The surface covered by this 64-residue minibinder consisted of a β-strand, a neighbouring helix and the surrounding loops of an IPExxxVDY family protein from Polaribacter. All structures, and all judgements of whether a mutation helped, hurt or preserved binding, were computed rather than measured.

Target sequence: MKKSFIKKKFRKLLVEKEENRVVSHDEVYTVGIVTSADISKWINLADEVERILGLGNVRVYNYRSYSKNDVLSYKFFTEKDFTWKGEPKNKMFTSFIEEPFDLLIGYFNKNNLYLENAVLRSNAKFKVGFAKVNQSLYDMEIAEYPTKTERFLSELKKYLIVLKKLKN

Starting binder: MRKFEIKSDGIKVTFNITKKQLEILVKGLKNAKIRFYDEDGKPFQIIAEIPLSEKDLEFISKVL

Predicted complex (target, then binder):
Amino acid sequence: MKKSFIKKKFRKLLVEKEENRVVSHDEVYTVGIVTSADISKWINLADEVERILGLGNVRVYNYRSYSKNDVLSYKFFTEKDFTWKGEPKNKMFTSFIEEPFDLLIGYFNKNNLYLENAVLRSNAKFKVGFAKVNQSLYDMEIAEYPTKTERFLSELKKYLIVLKKLKN
Amino acid sequence: MRKFEIKSDGIKVTFNITKKQLEILVKGLKNAKIRFYDEDGKPFQIIAEIPLSEKDLEFISKVL
Repeated sequence: MKKSFIKKKFRKLLVEKEENRVVSHDEVYTVGIVTSADISKWINLADEVERILGLGNVRVYNYRSYSKNDVLSYKFFTEKDFTWKGEPKNKMFTSFIEEPFDLLIGYFNKNNLYLENAVLRSNAKFKVGFAKVNQSLYDMEIAEYPTKTERFLSELKKYLIVLKKLKN
Repeated sequence: MRKFEIKSDGIKVTFNITKKQLEILVKGLKNAKIRFYDEDGKPFQIIAEIPLSEKDLEFISKVL
């Protein structure tokens, strides 16, 4: 099964990334956001990041479940963007994960193999997400709810300042 | 694996840290009320349950 191969590959890559983790002290200038279409419908995360963190170089990549009725769109990634061996095959997805963002925000609080793969495979220097996603995907996890965006981003801002990744 | 958890004002923030970072934090934070957890040969965890001082935060900024 395709999903089983993706999951096996994910677990292997998770171990490899943990063993080869590199600490970055770089200041944050560029931001990537991995989220689902269901969340981005109700909130402009790029606008909130700019408003609260003062960071305007934001790229958002959205996941949604594939639907045959979808108009062709390069704004979303789906489960169809993986090969049978669990490797990415979409050039926009590959471009996103290869970009070395200073900060990556995994803005989802439900386990989703495809969202988690995007976070794991990203070359971002510092990765942040919700504590409810119980994978070792992140450098920093915040115990909050996605509907509390201001609280999440304010807590993130607090520790980015503490870590000298963001200036006051 | 190795985690540094800060629990202040009821908000939990967790950092995933390397073995080297853990060793440095253990030595540098020993004056704070910090608990260390270990499982038989496995990575252990640091939990800071009180507000960290500015001096502690400055130290953390150099390690994390």

In the starting model, binder residues K12, T14 and N16, in and just after the second strand, formed backbone hydrogen bonds with target A143, E141 and D139. Between them, binder V13 and F15 rested on target M140 and Y159. Each variant was made from the baseline, meaning the best design up to that point.

## Variant 1: F15→H

Binder F15 lay against target M140, Y159 and L163. The F15→H mutant was classified computationally as strongly affinity-reducing and was discarded. It could not be placed reliably on the target, so its contacts were unknown. A smaller, more polar imidazole probably suited this hydrophobic patch poorly, since burying its nitrogens is costly without hydrogen-bond partners.

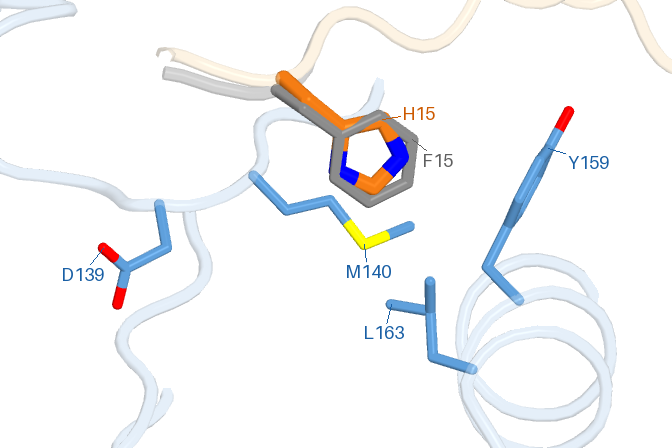
F15→H near target D139, M140, Y159 and L163, with the old side chain in gray, the new one in orange and target residues in blue. Dashes in these pictures mark polar contacts in a single prediction; a bond that most other predictions lack is treated as absent in the text.

## Variant 2: K12→Y, T18→S, L64→I

Binder K12 rested on its backbone partner, target A143. In the binder's loops, T18 grazed target R21 and V23, and L64 touched target L163. The substitutions were predicted to reduce affinity and were not kept.

Y12 retained the backbone bond but lost the packing, S18 had no lasting contact, and I64 still met L163. Binder S8 gained contact with target Y159. Lost packing may have contributed, but no mutation could be singled out.

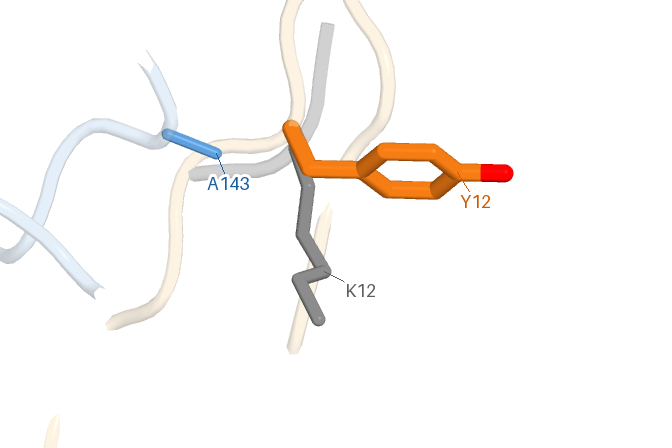
K12→Y beside target A143.

## Variant 3: T14→Y, T18→D, K55→E

Binder T14 met target E141 through the backbone, T18 brushed target R21 and V23, and K55, in the second helix, had no regular partner on the target. This variant's modelled grip was tighter than before, and it became the baseline with all three mutations.

Y14 kept the backbone bond and lay against target A131 and E141, while D18 hydrogen-bonded to target H25. E55 stayed out of contact. Binder R2 also joined in, packing and forming a salt bridge with E141 and bonding to the A131 backbone. The broader ring and added polar contacts plausibly extended the interface, although their shares of the gain were not separated.

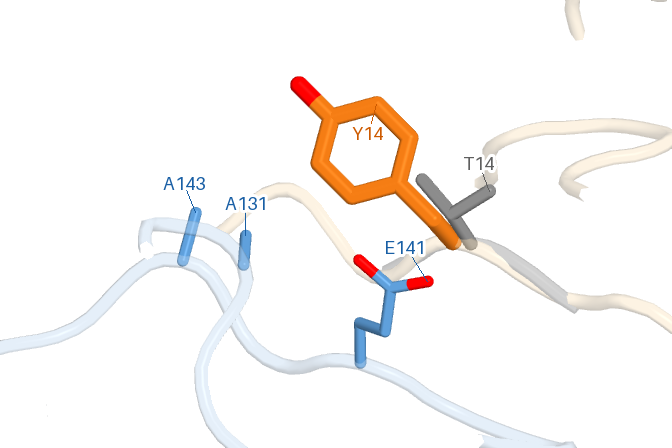
T14→Y with target A131, E141 and A143.

## Variant 4: R2→K, F15→H, I17→V

Binder R2 engaged target A131 and E141, F15 covered target M140 and Y159, and loop residue I17 touched target V23, F126 and D139. Carrying these mutations, the binder was expected to be much weaker than the baseline, which stayed in place. No dependable bound arrangement emerged. F15→H had been damaging alone and may have been enough here too.

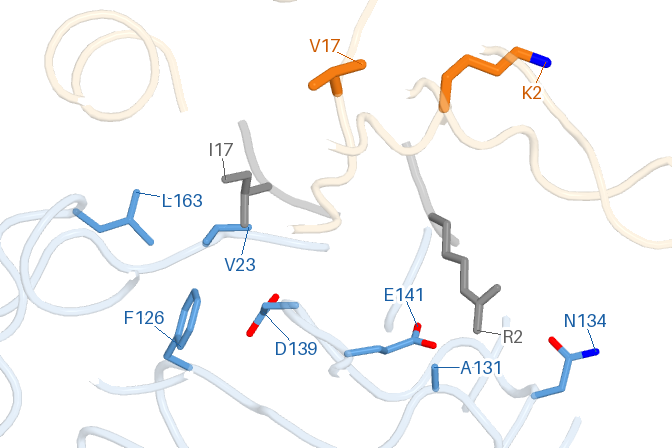
R2→K and I17→V laid onto the baseline pose, near target V23, F126, A131, D139 and E141.

## Variant 5: P51→K

Binder P51 sat in a loop with no persistent target contact. The mutant's predicted classification was affinity-reducing, so proline stayed. K51 made no lasting contact either, but binder I17 lost target F126, and binder Q21 lost its hydrogen bond to target K165. Proline restricts the backbone, so its removal may have disturbed the interface indirectly.

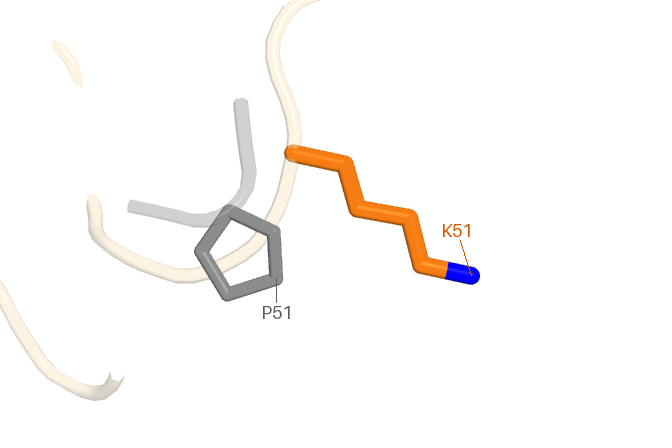
P51→K, with no target residue near enough to draw.

## Variant 6: K12→V, V13→Y, Q21→Y

Binder K12 paired with the backbone of target A143, and V13 nestled among target M140, I142, E155 and Y159. Q21, in the binder's first helix, touched target H25 and bonded to target K165. The substitutions sharply reduced predicted affinity and were dropped. The model settled on no clear complex. Tyrosine might have crowded position 13 or 21, but the cause remained unresolved.

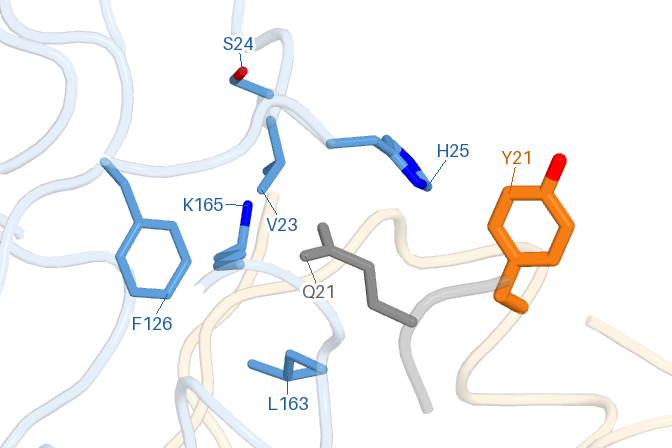
Q21→Y superimposed on the baseline pose, near target V23, H25, L163 and K165.

## Variant 7: F15→I

The ring of binder F15 rested on target M140 and Y159. The F15→I variant's computed grip was looser than before, and phenylalanine was retained.

I15 reached M140 but not Y159. The binder's N-terminus also rearranged: R2 left target A131 and E141, M1 met target R21 and V23, and K3 bonded to the backbone of target Q135. Hydrophobicity alone seemed insufficient at position 15, where the ring's reach and flat shape probably mattered.

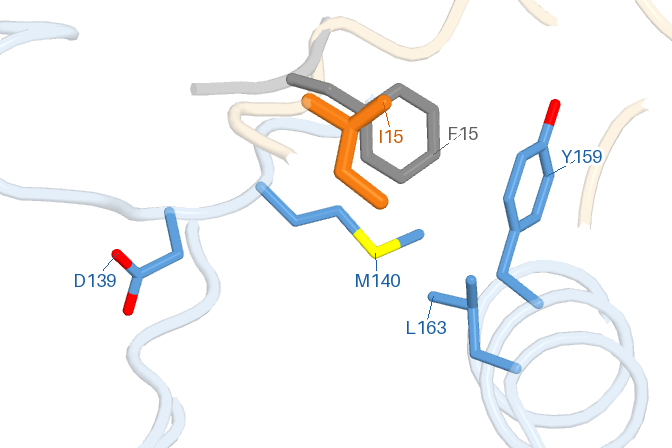
F15→I among target D139, M140, Y159 and L163.

## Variant 8: V13→L, K20→Y, L29→Q

Binder V13 contacted target M140, I142, E155 and Y159, first-helix K20 leaned on target H25, and loop residue L29 lay on target Y159 and V162. With these mutations, the binder was predicted to be far weaker than the baseline and was set aside.

L13 kept only I142 and Y159, Y20 still met H25, and Q29 merely skimmed its former partners. Binder I17 and Q21 lost contacts, while S8 and I24 gained some. Poorer hydrophobic packing at positions 13 and 29 was a plausible cause, though neither was tested alone.

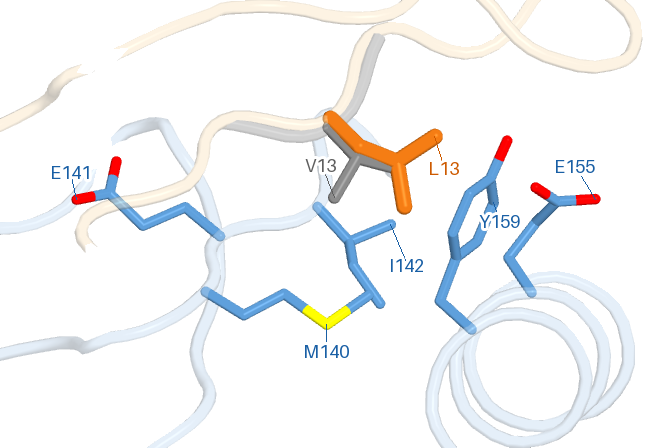
V13→L with target M140, I142, E155 and Y159.

## Variant 9: M1→Q, D9→Y, F15→Y

Binder M1 brushed target E18 and S136, loop residue D9 formed a salt bridge with target K158 near the like-charged E155, and F15 covered target M140 and Y159. The mutant was computed to be strongly affinity-reducing and was not kept. Its placement was uncertain. Burying a hydroxyl at position 15 or losing the salt bridge could each have contributed.

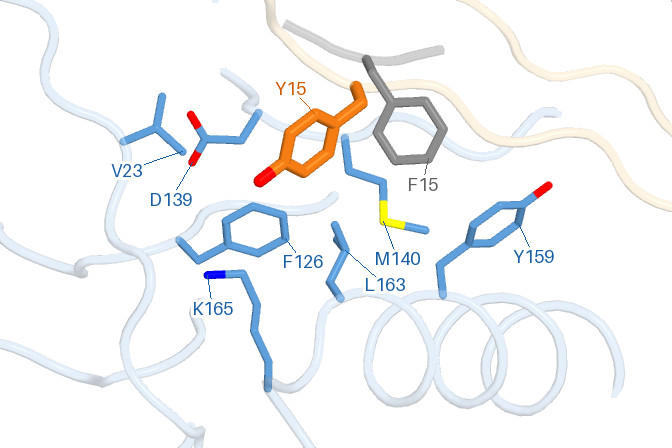
F15→Y laid onto the baseline pose, near target F126, M140, Y159 and L163.

## Variant 10: V13→K, Y14→L, L25→Y

Binder V13 sat between the target's strand and helix, Y14 lay on target A131 and E141, and first-helix L25 pressed against target Y159, V162 and L163. The substitutions greatly reduced modelled affinity, leaving the baseline unchanged. There was no trustworthy complex to inspect. Adding a charge, removing a ring and enlarging a packed side chain together may have been more than the interface could accommodate.

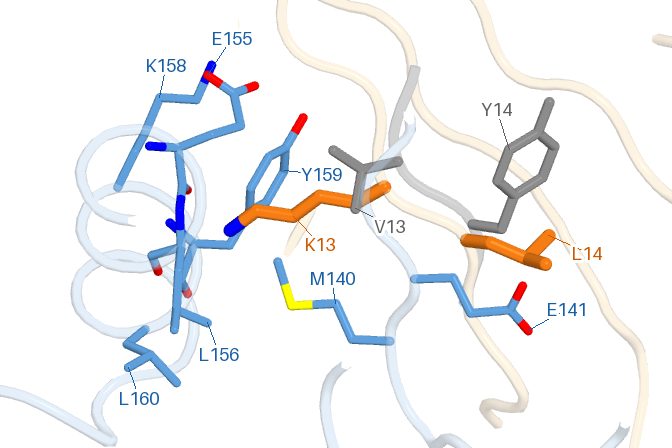
V13→K and Y14→L overlaid on the baseline pose, with target M140, E141, E155 and Y159.

## Variant 11: K12→W, I17→L, I24→M

Binder K12 bonded to the backbone of target A143, I17 touched target V23, F126 and D139, and first-helix I24 met target L163. The variant's predicted grip was about as tight as before, and the baseline stood.

The binder shifted on the target. W12 kept the backbone bond, L17 only grazed target R21, and M24 and R2 lost their contacts. New interactions may have compensated: binder M1 touched target S136, K3 formed a salt bridge with target E141, and N16 bonded to the backbone of target Y138.

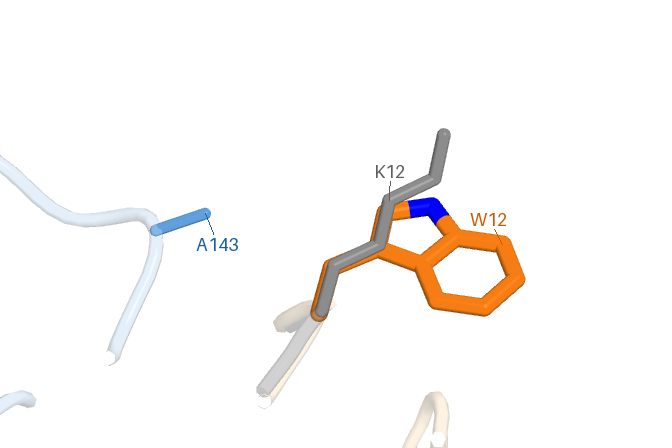
K12→W beside target A143.

## Variant 12: K12→V, N16→E, I17→K

Binder K12 and N16 paired with the backbone of target A143 and D139, and N16 also engaged target E18 and R21. Binder I17 lay on target V23, F126 and D139. Carrying these mutations, the binder was expected to be much weaker than the baseline and was discarded.

No convincing binding mode was found. Glutamate at position 16 might have been repelled by E18 and D139, and lysine might have suited V23 and F126 poorly.

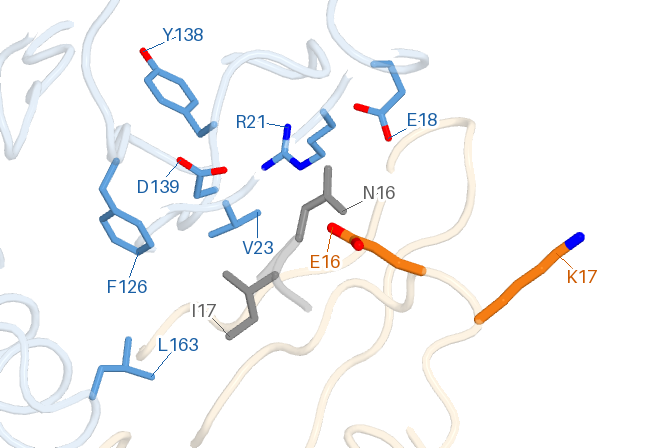
N16→E and I17→K laid onto the baseline pose, near target E18, R21, V23, F126 and D139.

## Variant 13: K12→W

Binder K12 held target A143 through the backbone alone. This single mutant was classed as affinity-neutral in the prediction and was not adopted. W12 preserved the bond and added no contact, while binder I17 lost target F126. The large ring apparently found nothing useful to cover.

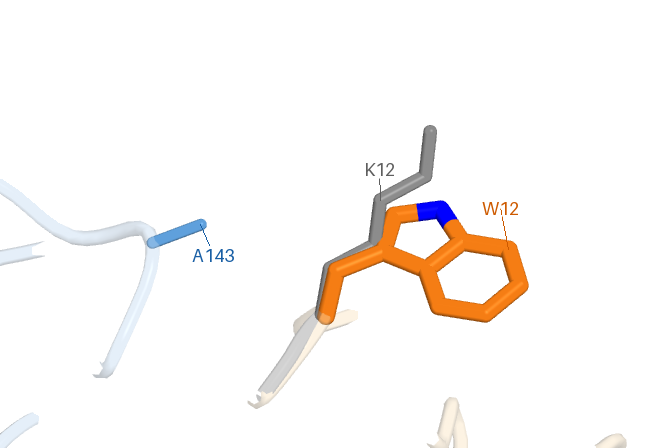
The single mutation K12→W next to target A143.

## Variant 14: R2→L, V13→R, I24→F

Binder R2 engaged target A131 and E141, V13 touched target M140, I142, E155 and Y159, and I24 met target L163. The substitutions were roughly neutral for predicted affinity and were not carried forward.

R13 formed a salt bridge with E155 and both packed and hydrogen-bonded with Y159, though it lay near the positive target K158. F24 touched target L163 and K164, and binder M1 met target R21 and V23. L2 had no stable contact, and binder S8 lost its bonds to K158 and Y159. Gains and losses may have cancelled, with arginine's long side chain finding polar partners.

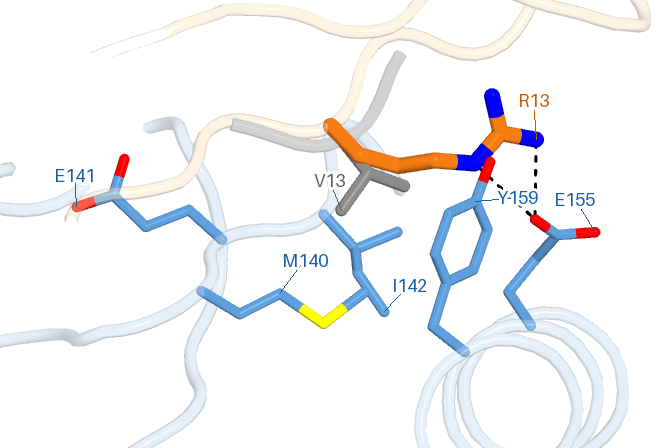
V13→R with target M140, I142, E155 and Y159.

## Variant 15: S8→D, K12→L, F15→L

Binder loop residue S8 hydrogen-bonded to target K158 and Y159, K12 paired with target A143, and F15 covered target M140 and Y159. The variant's modelled grip was looser than before, so it was dropped.

D8 formed a salt bridge with K158, L12 kept the backbone bond, and L15 still touched M140 and Y159. Binder V13 lost target I142, while R2 traded packing on target E141 for Q135. Leucine may have filled the phenylalanine site less well, although the other mutations could also have contributed.

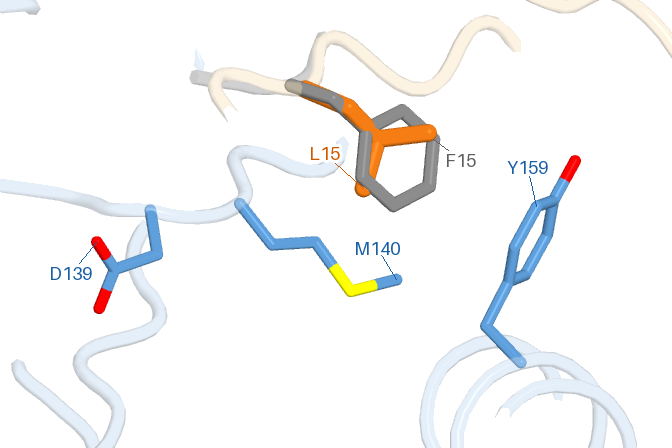
F15→L near target D139, M140 and Y159.

## Variant 16: K12→I

Binder K12, in the second strand, contacted only the backbone of target A143. Carrying K12→I, the binder was predicted to be stronger than the baseline and replaced it.

I12 made the same bond, so contacts did not explain the gain. Isoleucine is β-branched and favors strand conformations, which may have steadied the pairing. Valine shares that property, but appeared here only alongside other mutations that could have masked a benefit.

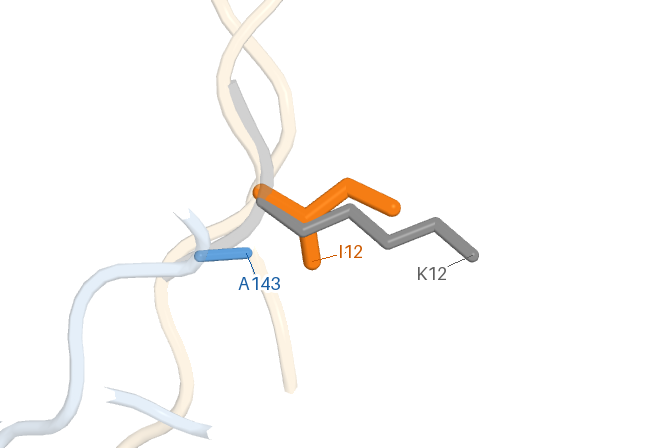
K12→I beside target A143.

## The resulting design

Variant 16 was the best overall. It carried K12→I, T14→Y, T18→D and K55→E, had a confidently modelled interface, and was predicted to bind far better than the starting design.

Final binder: MRKFEIKSDGIIVYFNIDKKQLEILVKGLKNAKIRFYDEDGKPFQIIAEIPLSEEDLEFISKVL

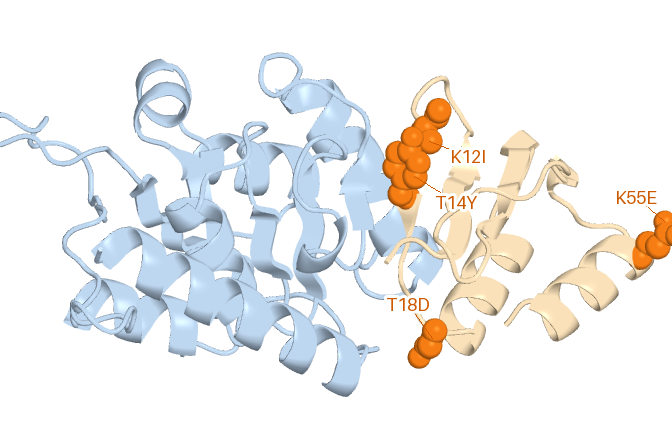
The final complex, with the target in pale blue, the binder in pale orange and side chains that differ from the start as orange spheres.

The predictions favored a binder strand paired with target D139, E141 and A143, backed by hydrophobic side chains over target M140, Y159, V162 and L163. Phenylalanine at binder position 15 was the clearest preference: histidine and isoleucine fared worse alone, as did tyrosine and leucine in combinations. Valine fitted position 13, though arginine was tolerated in one combination. Binder I24, L25 and L29 completed the cover of the target helix.

Around this core, the predictions favored isoleucine at position 12 and, as a jointly introduced set, tyrosine at 14, aspartate at 18 near target H25, and glutamate at the non-contacting position 55. They argued against replacing F15 or P51, even though the proline lay away from the target. Less certainly, because the mutations came in groups, they also disfavored charges at positions 16 and 17, tyrosine at 13, 21 or 25, and a polar residue at 29.